# Designing a minibinder against an Arthrobacter DUF7793 protein

The target is a DUF7793 domain-containing protein from Arthrobacter, and the sequence shown may be one domain of it.

Target: MQRLVAADGRATLTLLAPNLQRLEWVARVSINPGDAQSVLAASRVLSKGEPYAILVIMTSIVDLPPDARAVFNAEPLVVAAALLGRGPMDEVLAAGACRAVHPTRFFLSESSAREWLELSLAARSP

Starting binder, a helical minibinder of 71 residues: MESEEEAAERRRRERAREELREVIERAVREARESGQSPEYIERLKRQIKRLAEDYGFEFGEELFELLLSLN

Predicted structure:
């Protein structure tokens, strides 16, 4: 399974299917705008510049300041982002994605998140 | 007089505000019930304030009171 490391080793992107990626972070990360830019650059490499859906594991994120969030929220290649968390802090962090140019939803279950991402990819048929 | 397009946008903003409020209320309630550390509480307050600023809509008195209840 193809993988890229980004954000100075703090993030890992995994290709789960041709148009579906998984993003994981090291424990207790605070994400700066450069980290966000590095992650998006890696995602574009994995997608070969094509639109993609992404499952984001949020459980390790302790901070996502507005300037970093703005970088993620502006990515036009993302078809849909599923934000997988475990508690109220994660849900609050995820709510800031309401300003994203792409559909974004918070989930407590990976299976539900993946199902939604697959439906979102299917709805993008040309 | 408000157009149908303006009314639809207003309803979308109202729904978004209500959804945000519900997320914040759940987060506050769970943090109080689980006995989170003062550091966790301060992080939660900061993120809630950022959400309100990022959304660009007016804070209601209820949201402000929820933030104060974390003290």
């Amino acid at each position: 399974m193809q993988r890229l490391v980004a954000a100075d080793g703090r993030a890992t992107l995994t290709l789960l299917a041709p148009n579906l990626q998984r993003l994981e972070w090291v424990a207790r990360v605070s994400i700066n705008p450069g980290d966000a830019q590095s992650v998006l650059a890696a995602s574009r490499v994995l997608s070969k510049g094509e639109p993609y859906a992404i499952l984001v594991i949020m459980t390790s994120i302790v901070d996502l300041p507005p300037d970093a969030r703005a970088v993620f929220n502006a990515e036009p290649l993302v078809v849909a982002a599923a934000l997988l968390g475990r508690g109220p802090m994660d849900e609050v962090l995820a709510a800031g994605a309401c300003r994203a140019v792409h559909p974004t939803r918070f989930f407590l279950s990976e299976s539900s998140a993946r199902e939604w991402l697959e439906l979102s990819l299917a709805a993008r048929s040309p | 007089m408000e157009s149908e397009e303006e009314a639809a946008e207003r309803r979308r903003r109202e729904r978004a505000r209500e959804e945000l409020r519900e997320v914040i209320e759940r987060a506050v309630r769970e943090a109080r019930e689980s006995g989170q550390s003062p550091e966790y509480i301060e992080r939660l307050k900061r993120q809630i304030k950022r959400l309100a600023e990022d959304y660009g809509f007016e804070f209601g008195e209820e949201l402000f009171e929820l933030l104060l209840s974390l003290n």

The site on the target centers on a largely nonpolar helical surface formed by Pro88, Met89, Val92, Leu93, Ala95, Gly96 and Cys98, with charges at Glu91 and Arg99. Alongside runs the target's Val62 to Pro66 stretch, mostly loop, which includes the acidic Asp63.

All structures and outcomes here come from computational prediction, and no binding has been measured. Each variant changes the binder and is compared with the baseline, the best design so far.

## Glu30→Asn + Tyr55→Phe

Problem: Glu30, in binder helix 1, rests against target Pro88. Tyr55, in helix 2, hydrogen-bonds to the target's Ala95 backbone and contacts Cys98 and Arg99. What is your call on Glu30→Asn + Tyr55→Phe: keep, cut, or indifferent?

Solution: Indifferent; predicted binding is flat, and the baseline stays. Asn30 only grazes target Pro88, while Phe55 lies against target Gly96, Cys98 and Arg99. Ring packing may make up for the missing hydroxyl.

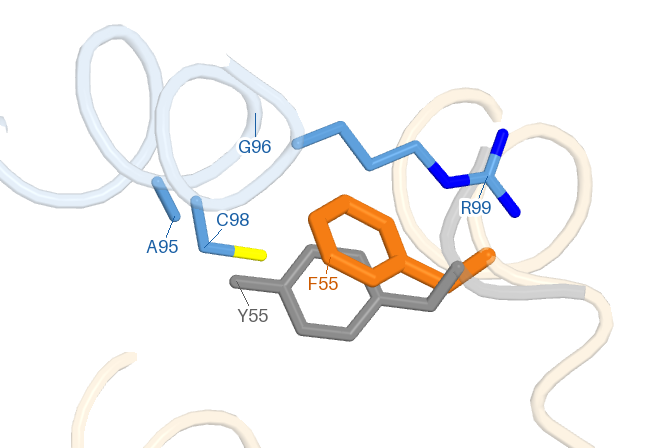
Tyr55→Phe, with the old side chain gray, the new one orange, and target Ala95, Gly96, Cys98 and Arg99 blue. The close-ups each come from a single predicted structure, whose polar contacts are dashed; some don't hold up in repeat predictions, and the text doesn't count them.

## Leu44→Pro

Problem: Leu44, in binder helix 2, sits against target Met89 and Val92. Does Leu44→Pro weaken predicted binding?

Solution: Yes, greatly, and the change is dropped. No reliable bound arrangement emerges. Proline lacks both leucine's reach and a backbone hydrogen-bond donor, so it probably damages the packing and the helix together.

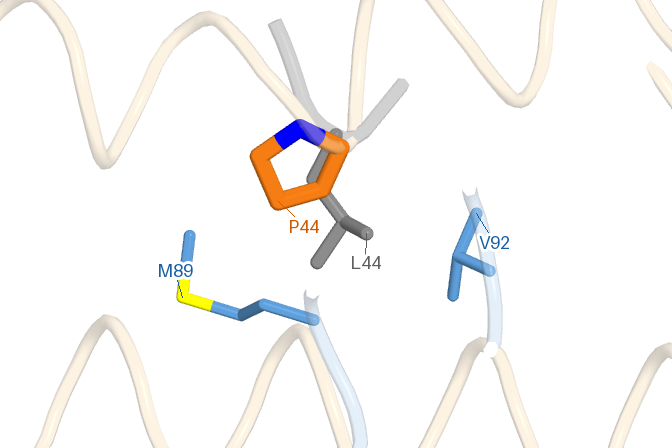
Leu44→Pro beside target Met89 and Val92.

## Leu20→Met

Problem: Leu20, in binder helix 1, touches target Ala95. What's the binding verdict on Leu20→Met?

Solution: Indifferent: no real change is predicted, so leucine stays. Methionine reaches target Cys98 as well as Ala95, but the two similarly sized nonpolar side chains seem to serve equally well.

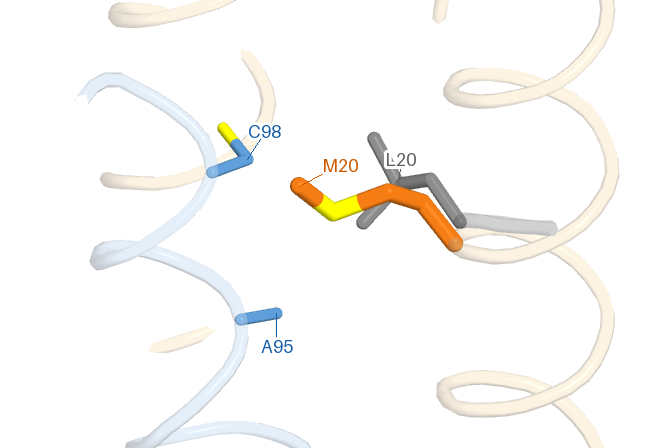
Leu20→Met near target Ala95 and Cys98.

## Glu30→Asp + Gln47→Met + Arg50→Gln

Problem: Binder Glu30 touches target Pro88. In helix 2, Gln47 hydrogen-bonds to target Asp63 and touches Leu93, while Arg50 forms a salt bridge with that aspartate and meets target Pro65. Would you keep, cut, or be indifferent to Glu30→Asp + Gln47→Met + Arg50→Gln?

Solution: Indifferent; computed binding is level, and none is adopted. Asp30 still meets target Pro88, Met47 lies against target Met89, Val92 and Leu93, and Gln50 merely brushes target Asp63 and Arg69. Added nonpolar packing may offset the lost polar bonds.

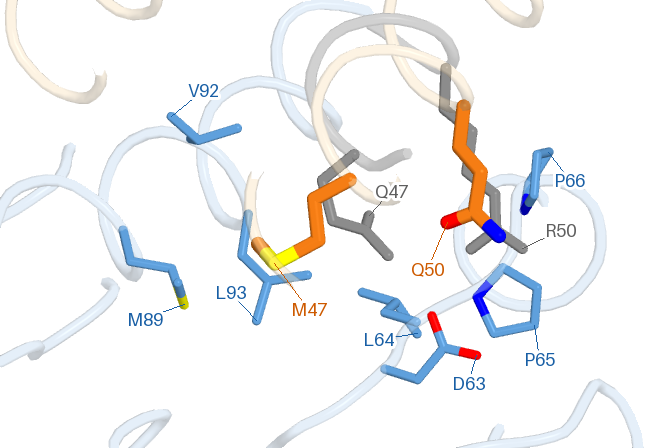
Gln47→Met + Arg50→Gln with target residues including Asp63, Pro65, Met89, Val92 and Leu93.

## Arg26→Lys

Problem: Arg26, in binder helix 1, forms a salt bridge with target Glu91. Is Arg26→Lys predicted to make a weaker binder?

Solution: No, modelled binding is essentially unchanged, and arginine stays. Lysine forms the same bridge, suggesting that either positive side chain will do.

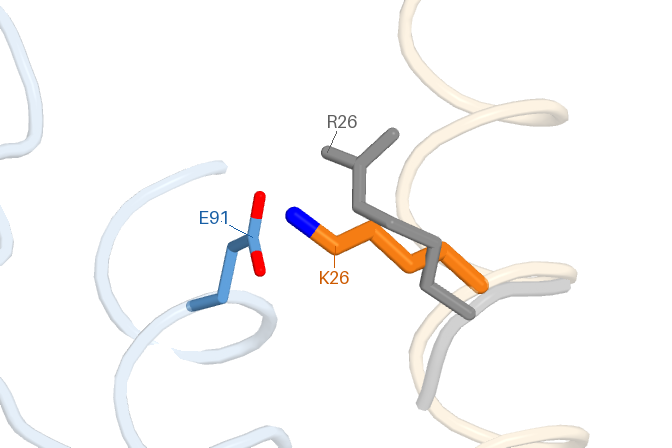
Arg26→Lys beside target Glu91.

## Ile48→Lys

Problem: Ile48, in binder helix 2, only grazes target Val92. What's the verdict on Ile48→Lys?

Solution: Unfavorable: predicted binding is much weaker, so isoleucine stays. The binder cannot be placed with confidence. Isoleucine may support the binder's own core near the interface, where burying a charge would be costly.

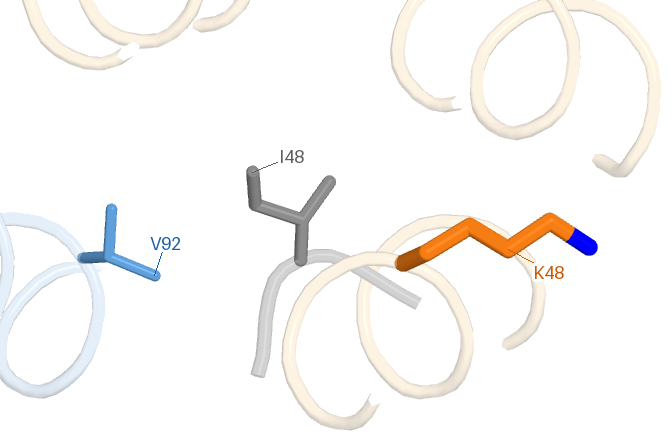
Ile48→Lys near target Val92, with the variant overlaid on the baseline's pose.

## Leu44→Asn + Tyr55→Phe

Problem: Binder Leu44 contacts target Met89 and Val92, and binder Tyr55 meets target Ala95, Cys98 and Arg99. Make a call on Leu44→Asn + Tyr55→Phe: keep, cut, or indifferent?

Solution: Cut; predicted binding worsens sharply, leaving no dependable complex. Since Phe55 is tolerated in an earlier variant, suspicion falls on Asn44, a polar amide facing a nonpolar patch.

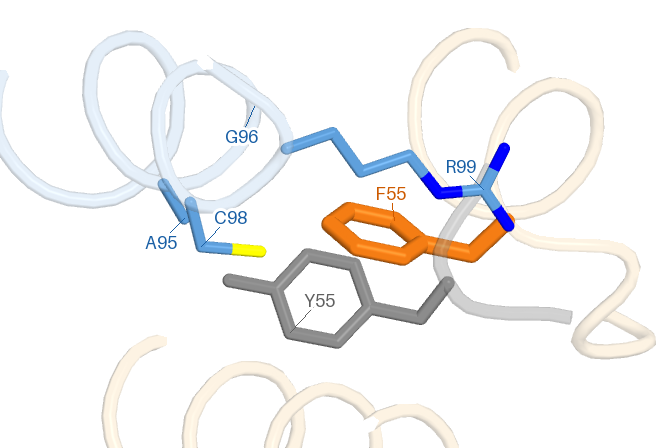
Tyr55→Phe with target Ala95, Gly96, Cys98 and Arg99.

## Ile48→Trp

Problem: Binder Ile48 lies just within reach of target Val92. Does Ile48→Trp weaken modelled binding?

Solution: Yes, and it is discarded. The bound position is uncertain. Tryptophan is hydrophobic but bulky, so together with the lysine result this suggests a snug space suited to a moderately sized nonpolar residue.

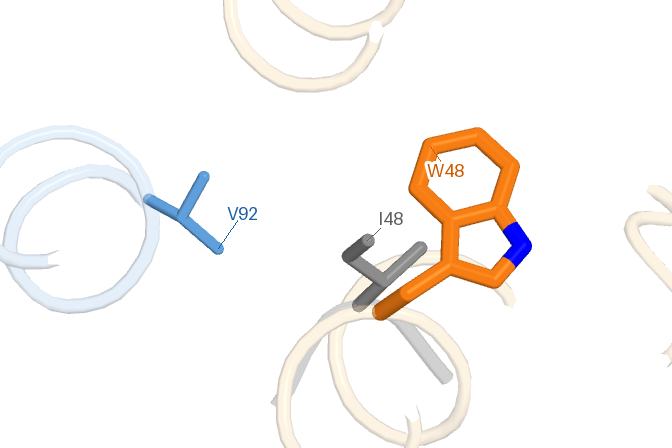
Ile48→Trp beside target Val92.

## Arg50→Tyr

Problem: Binder Arg50 pairs its charge with target Asp63 and touches Pro65. What's the binding verdict on Arg50→Tyr?

Solution: Favorable: predicted binding is stronger, and this becomes the baseline. Tyr50 hydrogen-bonds to target Asp63 and lies along Asp63, Leu64, Pro65 and Pro66. Salt bridges also appear from binder Arg46 to target Asp63 and from binder Glu39 to target Arg28. The ring probably covers the loop more fully while its neighbor takes over the charge pairing.

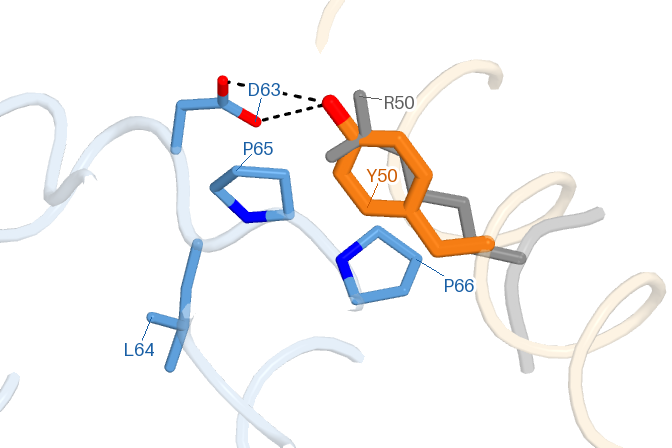
Arg50→Tyr with target Asp63, Leu64, Pro65 and Pro66.

## Glu19→Phe + Phe64→Arg

Problem: Neither Glu19 in binder helix 1 nor Phe64 in binder helix 3 touches the target consistently. Your call on Glu19→Phe + Phe64→Arg: keep, cut, or indifferent?

Solution: Keep; computed binding improves, and both enter the baseline. Phe19 rests on target Cys98, Arg64 makes no lasting target contact, and binder Tyr55 gains a hydrogen bond to the target's Arg99 backbone. The new ring may extend the nonpolar interface, but the two changes' effects cannot be separated.

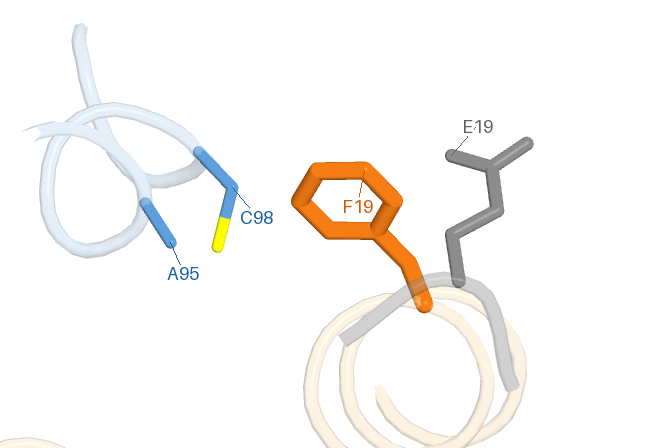
Glu19→Phe near target Ala95 and Cys98.

## Glu22→Arg

Problem: Glu22, in binder helix 1, has no regular partner on the target. Does Glu22→Arg lower predicted affinity?

Solution: No, it is about the same, and the baseline stands. Arginine finds no partner either, which probably explains why reversing the charge matters so little.

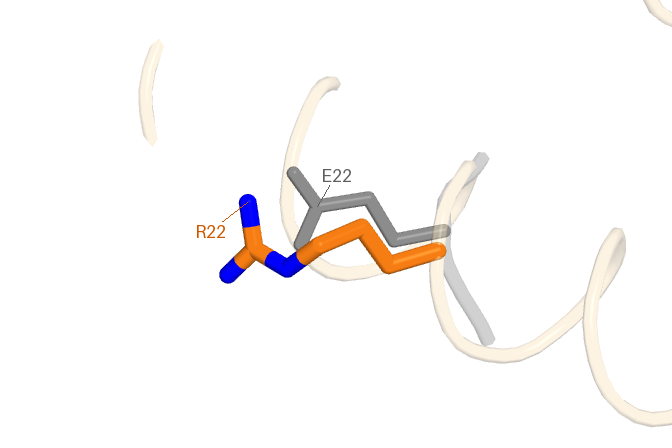
Glu22→Arg, with no target residue near enough to draw.

## Tyr50→Arg + Tyr55→Phe + Phe59→Leu

Problem: Binder Tyr50 covers target Asp63 through Pro66. Binder Tyr55 now hydrogen-bonds to the target backbone at Gly96 and Arg99, and Phe59, in a binder loop, has no stable target contact. What's the verdict on Tyr50→Arg + Tyr55→Phe + Phe59→Leu?

Solution: Indifferent: predicted binding hardly moves, and none is carried forward. Arg50 bridges to target Asp63 and touches Pro66, Phe55 meets target Gly96, Cys98 and Arg99, and Leu59 stays off the interface. Binder Ile48 settles against target Val92, while binder Glu39 loses its salt bridge. Gains and losses may cancel.

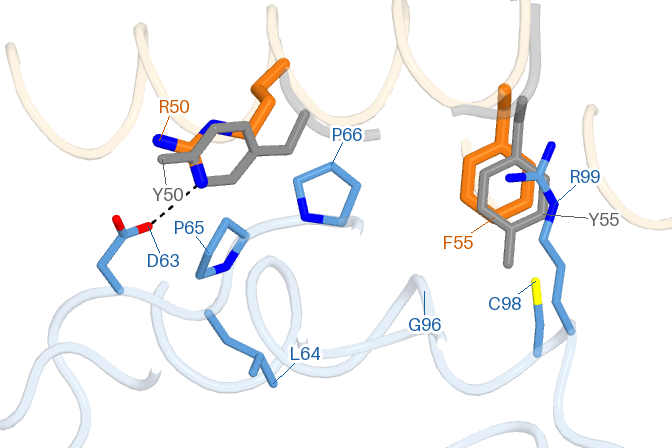
Tyr50→Arg + Tyr55→Phe with target Asp63 through Pro66, Gly96, Cys98 and Arg99.

## Tyr50→Ile + Asp54→Glu

Problem: Binder Tyr50 spans target Asp63 through Pro66, while Asp54, a turn along helix 2, makes a salt bridge and a backbone hydrogen bond to target Arg99. Keep, cut, or indifferent for Tyr50→Ile + Asp54→Glu?

Solution: Cut; modelled binding worsens. Both new residues touch target Pro66, and Glu54 bridges to target Arg69 instead of Arg99. Despite some added packing elsewhere, binder Glu39 loses its bridge and Tyr55 its bond to the target's Arg99 backbone. Reduced loop coverage and a looser hold on that arginine may both contribute.

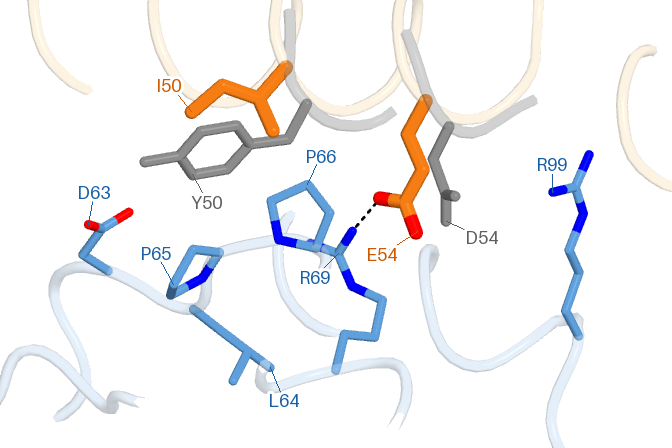
Tyr50→Ile + Asp54→Glu with target Asp63 through Pro66, Arg69 and Arg99.

## Tyr50→Asn

Problem: Binder Tyr50 hydrogen-bonds to target Asp63 and lies along the adjoining residues. Is Tyr50→Asn expected to make a weaker binder?

Solution: Yes, predicted binding is weaker, so tyrosine stays. Asn50 touches only target Pro66. Binder Phe19 also leaves target Cys98, and Tyr55 loses its bond to the target's Arg99 backbone. Asparagine seems too short to span the loop.

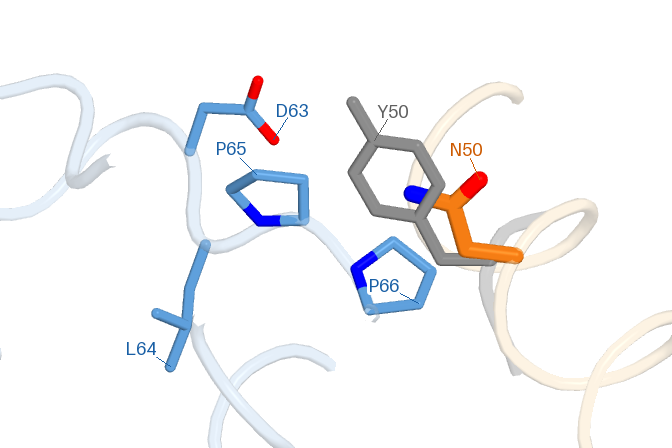
Tyr50→Asn beside target Asp63 through Pro66.

## Ala27→Met + Gln47→Trp + Asp54→Ser

Problem: Ala27, in binder helix 1, touches target Pro88. Binder Gln47 meets target Asp63 and Leu93, and Asp54 pairs with target Arg99. What's the binding verdict on Ala27→Met + Gln47→Trp + Asp54→Ser?

Solution: Unfavorable: computed binding is far weaker, and all are dropped. With no trustworthy placement, contacts cannot explain why. The larger side chains might crowd the interface, and serine cannot form a salt bridge.

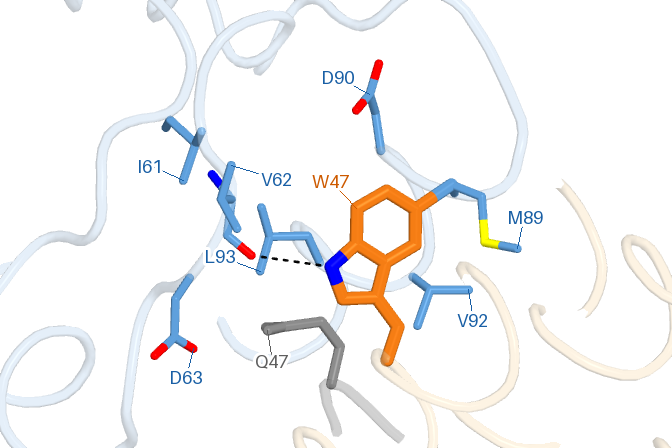
Gln47→Trp among target residues including Asp63, Met89, Val92 and Leu93.

## Ala27→Met + Arg43→Phe + Tyr50→Phe

Problem: Binder Ala27 meets target Pro88, and Tyr50 bonds to target Asp63. Arg43, in binder helix 2, lies against target Val62 and Met89, near the like charge of target Arg28. How would you call Ala27→Met + Arg43→Phe + Tyr50→Phe: keep, cut, or indifferent?

Solution: Cut; predicted binding falls steeply, and the complex is unresolved. Both variants containing Met27 fare badly, hinting at crowding near target Pro88, though neither isolates it. Losing the binder's Arg43 or its Tyr50 hydroxyl could also matter.

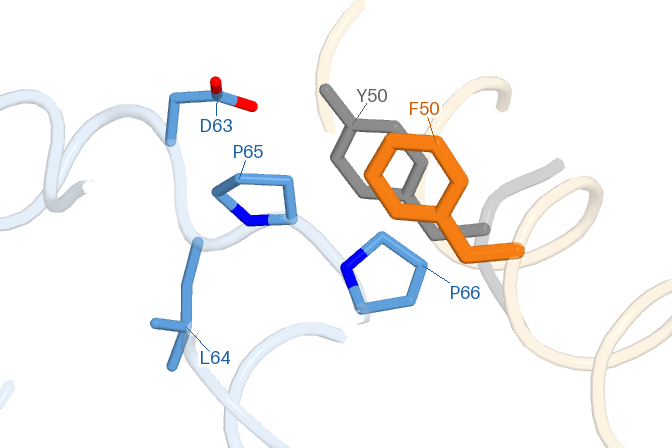
Tyr50→Phe near target Asp63 through Pro66, with the variant overlaid on the baseline's pose.

## Gln36→Tyr + Tyr50→Arg + Tyr55→Phe

Problem: Gln36, in a binder loop, makes no persistent target contact. Binder Tyr50 covers target Asp63 through Pro66, and Tyr55 engages target Gly96, Cys98 and Arg99. Does Gln36→Tyr + Tyr50→Arg + Tyr55→Phe weaken predicted binding?

Solution: No, it is predicted to be stronger, and all three are kept. Tyr36 rests on target Pro88, Arg50 bridges to target Asp63 and touches Pro65 and Pro66, and Phe55 covers target Gly96, Cys98 and Arg99. Binder Tyr40 and Leu44 also reach target Pro88, with Tyr40 bonding to the target's Met89 backbone. Binder Val23, Glu39 and Arg43 give up packing or pairing with target Val92, Arg28 and Val62, respectively.

The same changes at 50 and 55 are neutral alongside Phe59→Leu, so enclosing target Pro88 is a plausible reason, although Tyr36 is never tested alone.

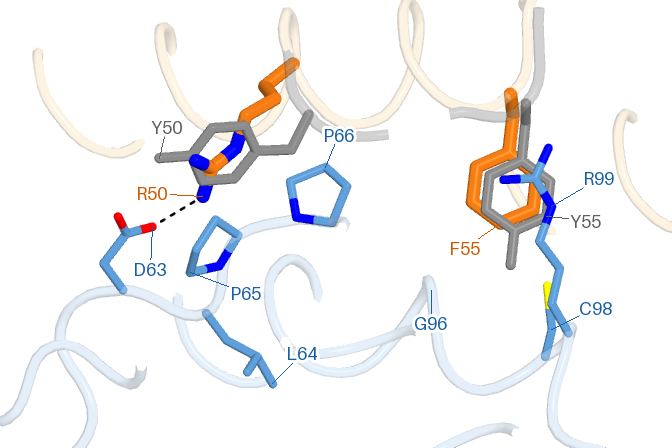
Tyr50→Arg + Tyr55→Phe beside target Asp63 through Pro66, Gly96, Cys98 and Arg99.

## What this target wants from a binder

The best design carries Glu19→Phe + Gln36→Tyr + Tyr55→Phe + Phe64→Arg, with position 50 back at arginine. It is predicted to bind far better than the start.

Final binder: MESEEEAAERRRRERAREFLREVIERAVREARESGYSPEYIERLKRQIKRLAEDFGFEFGEELRELLLSLN

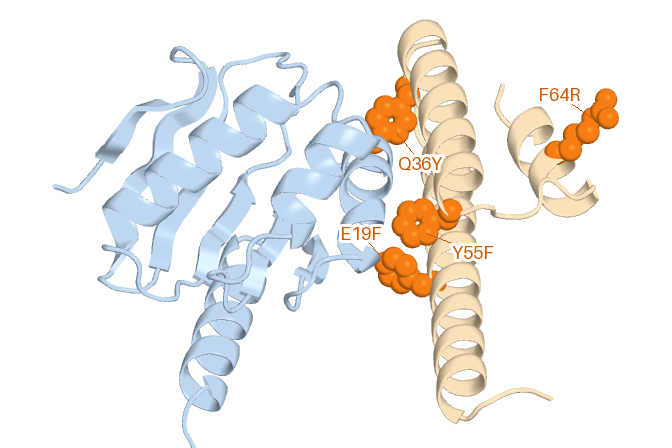
The final complex, with the target pale blue, the binder pale orange, and side chains that differ from the start as orange spheres.

The predictions favor a nonpolar center, with binder Leu44 and Ile48 over the target's Pro88, Met89 and Val92 patch. Aromatic rings flank it in the best design: binder Tyr36 and Tyr40 at target Pro88, and binder Phe19 and Phe55 at target Cys98. Tyrosine also serves at 55.

Around that center, they favor partners for the target's charges: arginine or lysine at binder position 26 for target Glu91, Gln47 for target Asp63, and Asp54 for target Arg99. Binder position 50 appears to need enough reach to span target Asp63 and the nearby prolines. Tyrosine wins the direct comparison, while arginine serves in the best combination.

The predictions disfavor proline or, probably, a polar residue at binder position 44, lysine or tryptophan at 48, and short replacements for Tyr50. Extra bulk at 27 is also suspect, though that evidence comes only from combined changes.